Client: The target is a DUF4259 domain-containing protein from Phragmitibacter flavus, and the site is a largely acidic patch of helices and loops.

The target's sequence is: MLIFLQKRRLSRSSVKNMGAWGTRSFENDQAMDWLDGFRDAPSERFITATLSDPCDSADSDPEGAIAAGEVVSYLCGIPPEVPHDELKGLPWISISPFLRRDAARALNRVMNSSWLRSSWEETELLDAWIAEITDLQRRLTKQ

The starting minibinder, 72 residues long, is: VDVPDFSGMSVDEALAVVQAEAARRYGPPPPEAAVLTDAERRAFARRLERQRKRGDQAAALESLVNWELRRR

Co-folded model of the target and the binder:
Amino acid sequence: MLIFLQKRRLSRSSVKNMGAWGTRSFENDQAMDWLDGFRDAPSERFITATLSDPCDSADSDPEGAIAAGEVVSYLCGIPPEVPHDELKGLPWISISPFLRRDAARALNRVMNSSWLRSSWEETELLDAWIAEITDLQRRLTKQ
Amino acid sequence: VDVPDFSGMSVDEALAVVQAEAARRYGPPPPEAAVLTDAERRAFARRLERQRKRGDQAAALESLVNWELRRR
Repeated sequence: MLIFLQKRRLSRSSVKNMGAWGTRSFENDQAMDWLDGFRDAPSERFITATLSDPCDSADSDPEGAIAAGEVVSYLCGIPPEVPHDELKGLPWISISPFLRRDAARALNRVMNSSWLRSSWEETELLDAWIAEITDLQRRLTKQ
Repeated sequence: VDVPDFSGMSVDEALAVVQAEAARRYGPPPPEAAVLTDAERRAFARRLERQRKRGDQAAALESLVNWELRRR
């Protein structure tokens, strides 16, 4: 059902039908749902579960994978130029120092080969979305 | 155009409205997805609350119907 809907041509009103109101990492319903789940029971396992299948199955969550990457970046102290207000007061947890690489790898797959990318390709906003993901990847791979 | 007013609904009332609209547009869920789990009910309730704070009832309907389709 969702695959069929993802093949429709999309306009600006179709961005709203994707449950998005912008191209930033938390400007969509799926990322906010993911963040609510993380806040409810914060753990590295919650992060790694999302990152291990960012876009390959019907149960994957590419918007959630982007949110997970932002949480990893935040927990590592690597802020974006424009902060995500949604992460204010995020519970701190200890995470593996190598989780940044796992997140960057998952985001590369989301950006290049996900159904989410295909949806943005049908809008005027693909380049803005790519820029957002690219900035996150830069933060995760810095140094 | 019949856009529901979610602002006064209970979670169960909103869920019934959303499930009816999803069924009208796309048919009923498969039998194994017909009954929401407790975790799904909590996730719906959180999205409903977020959508009510945004104050756009038409966007809320579209968001919540999309949630129903994705959880199926």

How do they meet?

Consultant: All structures and changes in binding here come from computation, not measurement. From the binder's second helix, Arg46, Arg47 and Arg50 form salt bridges with a cluster of target aspartates: Asp29, Asp33, Asp36 and Asp40. Binder Gln51 and Arg54 on that helix, and Ser63 and Arg70 on the third, complete the interface.

Client: The first variant makes the substitutions Arg47Gln, Arg50Phe and Ser63Thr. Originally, Arg47 pairs with target Asp29 and Asp33, Arg50 with target Asp33 and Asp36, and Ser63 hydrogen-bonds to target Asp29. What happens?

Consultant: It ranks far worse than the start, which remains the running best. No reliable binding arrangement emerges. Removing positive charges that face aspartates is the likely cause, though the substitutions cannot be judged separately.

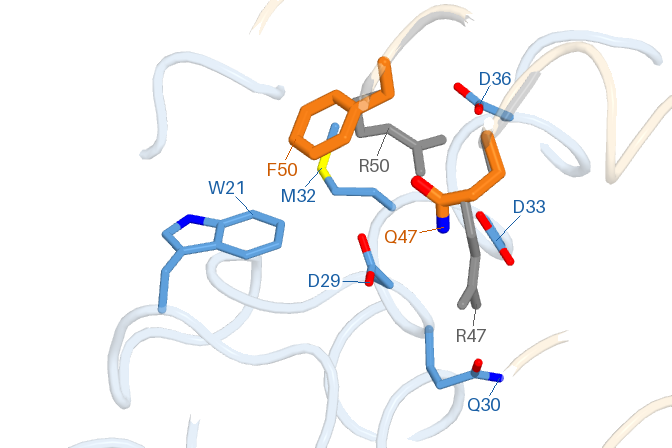
Arg50Phe and Arg47Gln are overlaid on the earlier pose, with old side chains gray, new ones orange, and target residues, including Asp29, Asp33 and Asp36, blue. Dashes in these pictures mark polar contacts in a single prediction; some don't hold up in repeat predictions, and the text doesn't count them.

Client: What about Tyr26Phe in the first helix and Leu69Glu in the third? Neither original residue touches the target consistently.

Consultant: Computed binding goes down, and the binder's placement is uncertain. Direct contacts don't explain this, although extra negative charge may suit an acidic target poorly.

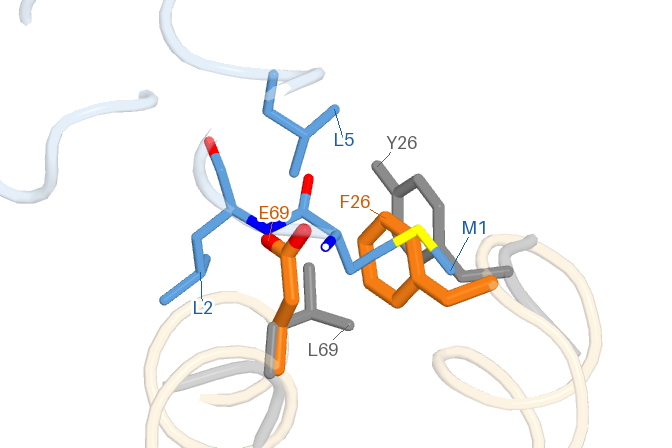
Leu69Glu and Tyr26Phe are overlaid on the earlier pose with target Met1, Leu2 and Leu5.

Client: And Arg42Lys with Ser63Thr? Arg42, in the second helix, has no lasting contact, while Ser63 hydrogen-bonds to target Asp29.

Consultant: This ranks better and becomes the running best, carrying both substitutions forward. The binder shifts, Lys42 forms a salt bridge with target Asp40, and Thr63 keeps the hydrogen bond while also resting against target Asp29. Binder Arg50 gains a bridge to that aspartate too. Fuller charge pairing may explain the gain, but neither substitution can take sole credit.

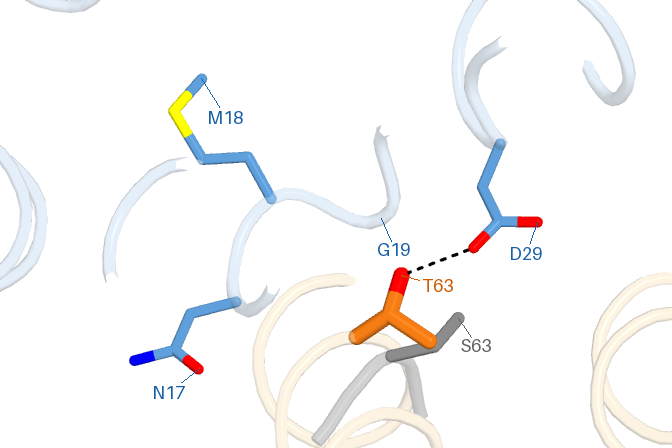
Ser63Thr is shown with target Asn17, Met18, Gly19 and Asp29.

Client: How do Arg47Met, Asp56Asn and Glu62Phe fare? Arg47 lies against target Asp29 and pairs with Asp33. The binder's loop residue Asp56 grazes target Lys16, and its third-helix Glu62 leans on target Asn17.

Consultant: The modelled interaction gets much weaker, with no dependable placement. Methionine is long like arginine but cannot form a salt bridge, which plausibly contributes to the loss.

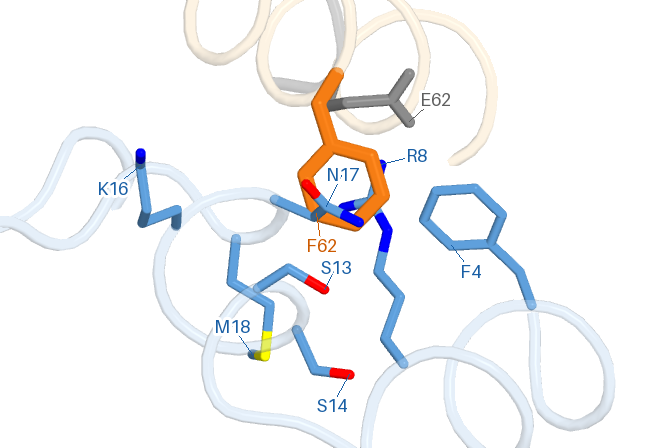
Glu62Phe is overlaid on the earlier pose with target residues including Lys16, Asn17 and Met18.

Client: Take Tyr26Phe, Leu69Arg and Arg70Phe. Of the old residues, only Arg70 holds contacts: it touches target Gln30 and Trp115, hydrogen-bonds to the Ser60 backbone, and pairs with Asp61 and Glu63.

Consultant: That variant ranks far lower, and its position on the target is unresolved. Phenylalanine cannot replace those polar bonds, and a new arginine next door apparently fails to compensate. Tyr26Phe could also contribute.

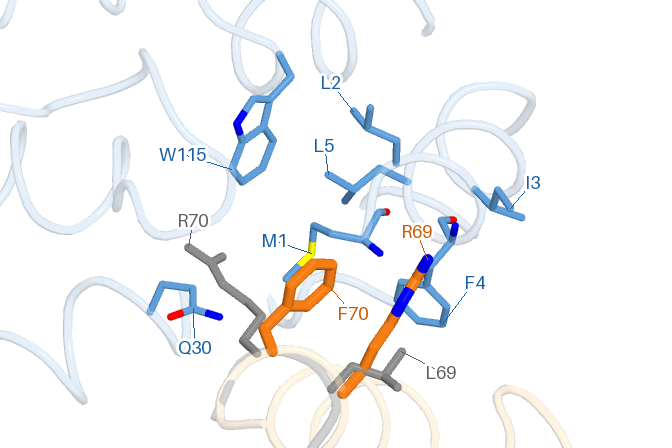
Arg70Phe and Leu69Arg are overlaid on the earlier pose with target residues including Gln30 and Trp115.

Client: What does Gln51Arg do alone? The glutamine hydrogen-bonds to target Asp29.

Consultant: Computed binding goes up, and Arg51 joins the running best. It forms a salt bridge with target Asp29, lies against Trp21 and hydrogen-bonds to the Gly19 backbone. Arginine's long chain and flat, charged tip probably suit a spot combining an acid, an aromatic ring and exposed backbone. The gain comes even though binder Arg50 loses its bridge to target Asp29 and binder Arg70 leaves target Gln30.

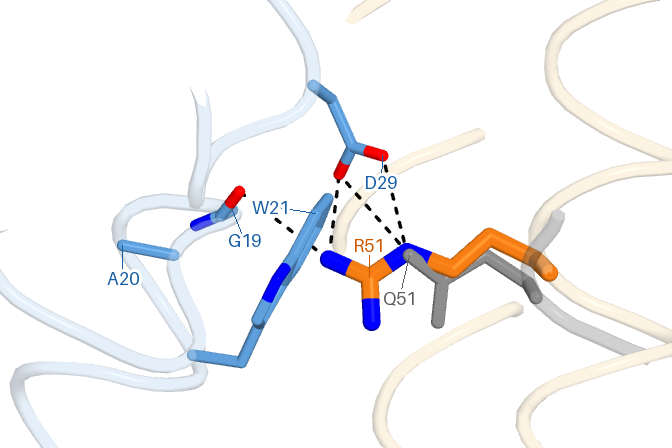
Gln51Arg is shown with target Gly19, Ala20, Trp21 and Asp29.

Client: And Arg46His alone? Arg46 rests on target Asp36 and forms a salt bridge with Asp40.

Consultant: It is expected to be a much weaker binder, and no trustworthy arrangement appears. Histidine is shorter and mostly uncharged at neutral pH, so it probably cannot sustain that bridge. Here the loss traces to one position.

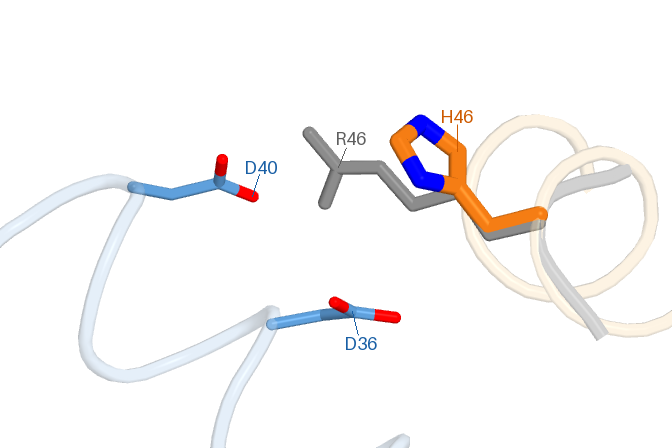
Arg46His is overlaid on the earlier pose with target Asp36 and Asp40.

Client: Consider Arg50Asn, Arg51Lys and Glu62Lys. Arg50 sits against target Met32 and pairs with Asp33 and Asp36. Arg51 engages target Gly19, Trp21 and Asp29, while binder Glu62 now has no regular partner.

Consultant: The variant ranks far worse and finds no clear placement. Its net charge is more positive, which suggests that the location and shape of the charged groups matter more than their total.

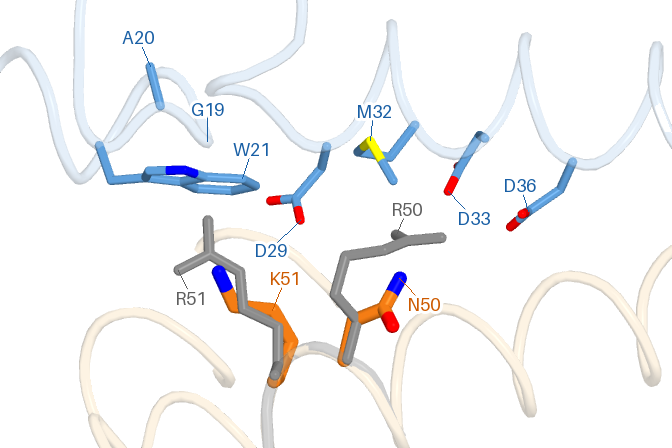
Arg51Lys and Arg50Asn are overlaid on the earlier pose with target residues including Trp21, Asp29 and Asp33.

Client: What about Arg54Gln with Arg70Tyr? Arg54 lies against target Trp21, and Arg70 hydrogen-bonds to the backbone of target Ser60.

Consultant: Computed binding goes down sharply. Gln54 only brushes target Trp21, and Tyr70 hardly reaches target Gln30. The binder shifts: its Arg46 trades target Asp40 for Asp33 and Asp36, its Arg50 meets target Trp21, and its Lys42 and Thr63 lose their polar bonds. The replaced arginines may help hold the whole interface in register.

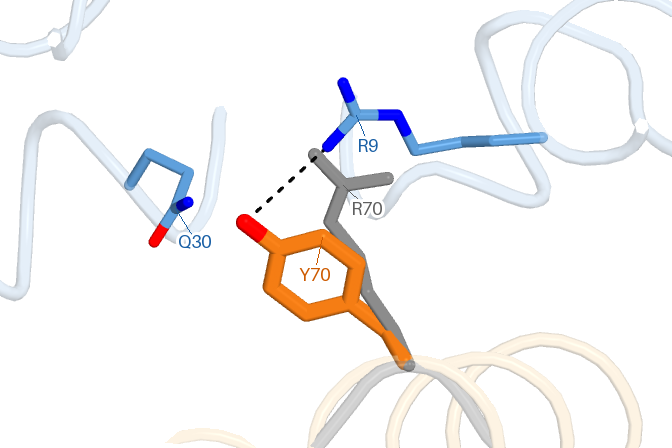
Arg70Tyr is shown with target Arg9 and Gln30, the old binder overlaid on the new pose.

Client: Suppose Arg50Asn, Arg51Glu and Arg54Phe come together. Between them, those arginines contact target Gly19, Trp21, Asp29, Met32, Asp33 and Asp36.

Consultant: That ranks far lower, with no convincing bound arrangement. The salt bridges from positions 50 and 51 become impossible, and Glu51 would likely repel target Asp29. Any aromatic contact Phe54 might offer appears insufficient.

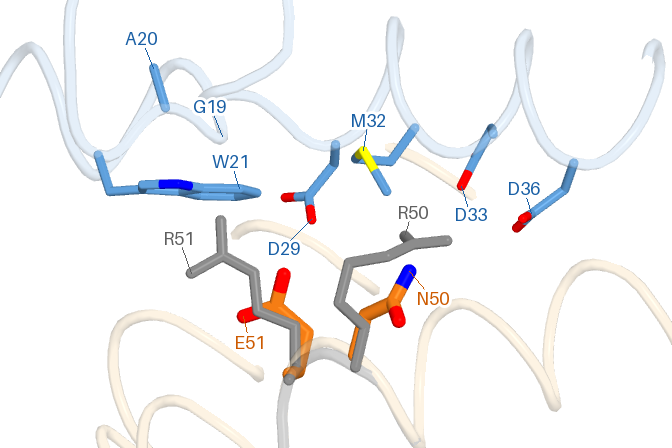
Arg50Asn and Arg51Glu are overlaid on the earlier pose with target residues including Asp29, Asp33 and Asp36.

Client: How about Tyr26Gln, Arg50Gln and Glu62Asp? Only Arg50 has consistent partners, namely target Met32, Asp33 and Asp36.

Consultant: The modelled interaction gets far weaker, and the new contacts cannot be trusted. Glutamine can hydrogen-bond but lacks the charge to pair with aspartates, a likely cost. Losing the tyrosine ring might also disturb the binder's own fold.

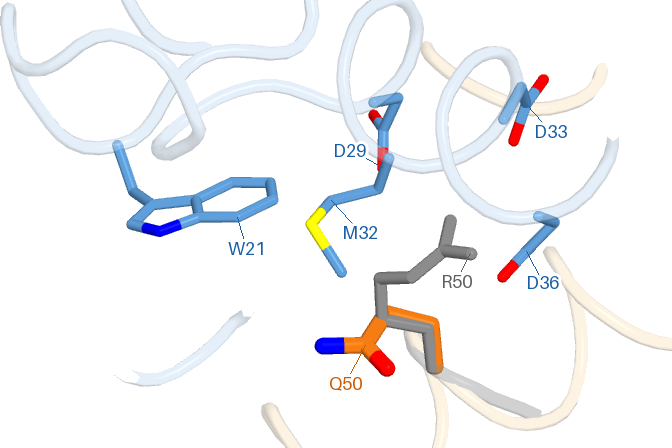
Arg50Gln is overlaid on the earlier pose with target residues including Met32, Asp33 and Asp36.

Client: And Arg51Met with Trp67Asn? Arg51 contacts target Gly19, Trp21 and Asp29, while Trp67, in the binder's third helix, just skims target Asp33.

Consultant: This ranks much worse, leaving the binding geometry in doubt. Methionine could lie against an aromatic ring but cannot supply arginine's polar bonds. Removing the bulky tryptophan may carry its own cost.

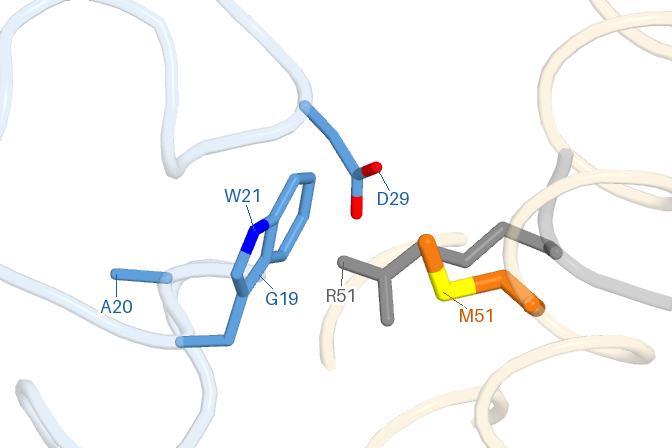
Arg51Met is shown with target Gly19, Ala20, Trp21 and Asp29.

Client: What happens with Arg51Leu and Asp56Tyr? Arg51 has those same partners, and Asp56 now forms a salt bridge with target Lys16.

Consultant: A far weaker binder is expected. Leu51 makes only glancing contact with target Asp29, and Tyr56 has no stable partner. As the binder moves, its Arg54 pairs with target Asp29 and its Arg70 hydrogen-bonds to target Gln30, but its Lys42 and Thr63 lose their polar bonds. The new contacts probably cannot make up for the lost charge pairs.

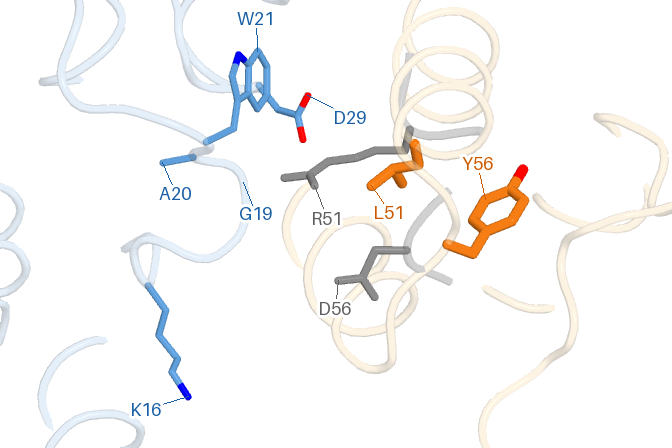
Arg51Leu and Asp56Tyr are shown with target residues including Lys16, Trp21 and Asp29.

Client: Take Pro4Val, Pro31Glu and Thr63Ser. Both prolines sit in loops without sustained target contact, and Thr63 rests against and hydrogen-bonds to target Asp29.

Consultant: The variant ranks higher, so all three substitutions enter the running best. Val4 and Glu31 gain no regular partners, and Ser63 keeps the hydrogen bond. In a shifted arrangement, binder Arg47 gains a salt bridge with target Asp29, while binder Arg70 releases the backbone of target Ser60. That bridge may help, but the contacts don't reveal which substitution is responsible.

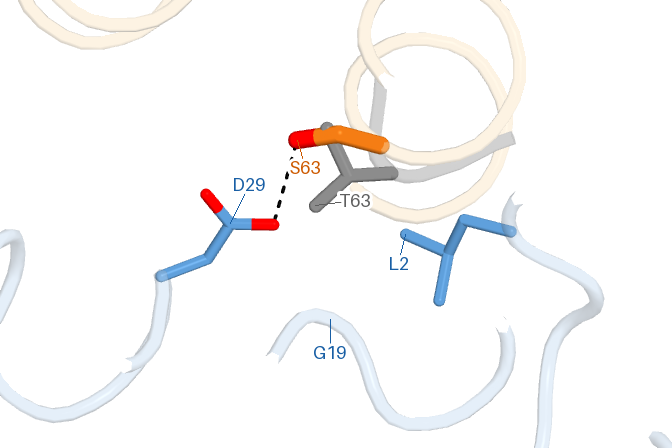
Thr63Ser is shown with target Leu2, Gly19 and Asp29.

Client: What about Arg50Glu with Glu62Arg? Arg50 still meets target Met32, Asp33 and Asp36, and binder Glu62 has no persistent contact.

Consultant: Computed binding goes down steeply, with no credible placement. Net charge is unchanged, but Glu50 would face the target's aspartates and probably repel them. An arginine elsewhere seems no replacement.

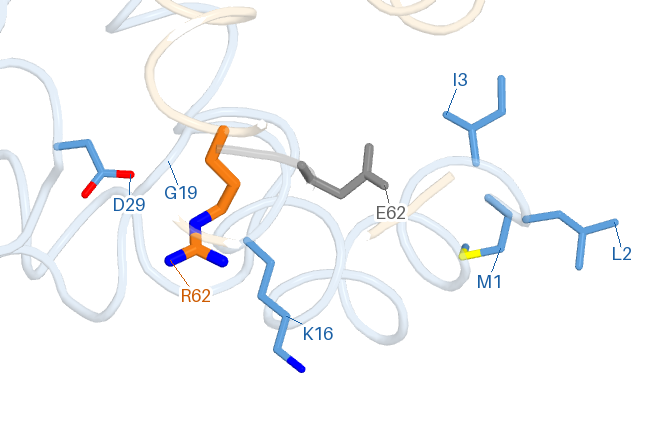
Glu62Arg is shown with target residues including Lys16, Gly19 and Asp29.

Client: And Arg50Tyr alone, starting from those same arginine contacts?

Consultant: It ranks far worse, and where it would sit is unclear. Tyrosine offers bulk and a hydroxyl but no positive charge. This isolates position 50 and suggests that pairing with target Asp33 and Asp36 is its main role, consistent with every other replacement there.

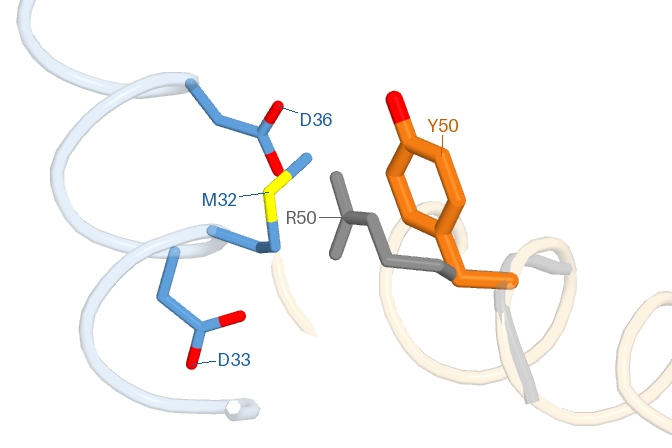
Arg50Tyr is overlaid on the earlier pose with target Met32, Asp33 and Asp36.

Client: How do Asp56Pro and Glu62Ala fare? Asp56 pairs with target Lys16, while Glu62 remains without a regular partner.

Consultant: The modelled interaction gets much weaker. Neither new residue holds a contact, and the binder shifts, its Arg70 pairing with target Glu63 while its Arg51 loses the hydrogen bond to target Gly19. The missing bridge to Lys16 is a plausible cause, and proline may also distort the loop.

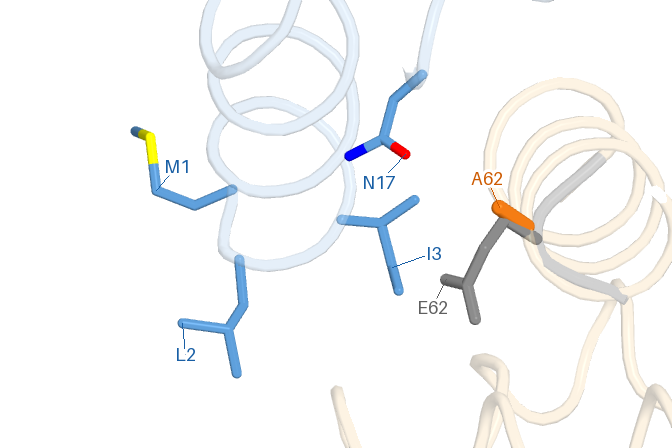
Glu62Ala is shown with target Met1, Leu2, Ile3 and Asn17.

Client: Which design is best overall?

Consultant: The one carrying Pro4Val, Pro31Glu, Arg42Lys and Gln51Arg, with serine restored at position 63. It ranks far better than the start, and its interface is predicted with confidence.

Its sequence is: VDVVDFSGMSVDEALAVVQAEAARRYGPPPEEAAVLTDAERKAFARRLERRRKRGDQAAALESLVNWELRRR

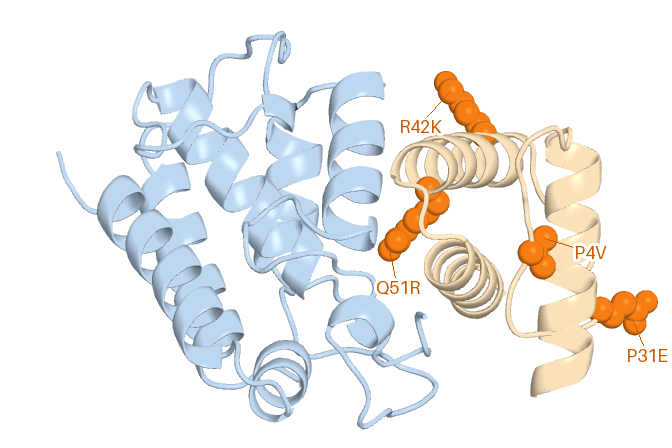
The whole final complex shows the target in pale blue and the binder in pale orange, with side chains that differ from the start as orange spheres.

Client: So what does this target want from a binder?

Consultant: The predictions favor a helix that presents arginines to the target's aspartates. Single substitutions give the clearest support to binder Arg46 facing target Asp40, Arg50 facing target Asp33 and Asp36, and Arg51 reaching target Asp29, Trp21 and the Gly19 backbone.

Combined substitutions give less direct support to binder Arg47 beside target Asp29 and Asp33, Arg54 against target Trp21, and an acidic residue at position 56 opposite target Lys16. On the binder's third helix, serine or threonine at position 63 supplies a hydroxyl for target Asp29. In the best design, binder Asn66 also hydrogen-bonds to target Gln6, and binder Arg70 rests against target Gln6 and Gln30.

The predictions argue against replacing the interface arginines with neutral, aromatic or acidic side chains, removing the charge at position 56, or counting on positive charge elsewhere to compensate. They favor each charge sitting directly opposite its partner.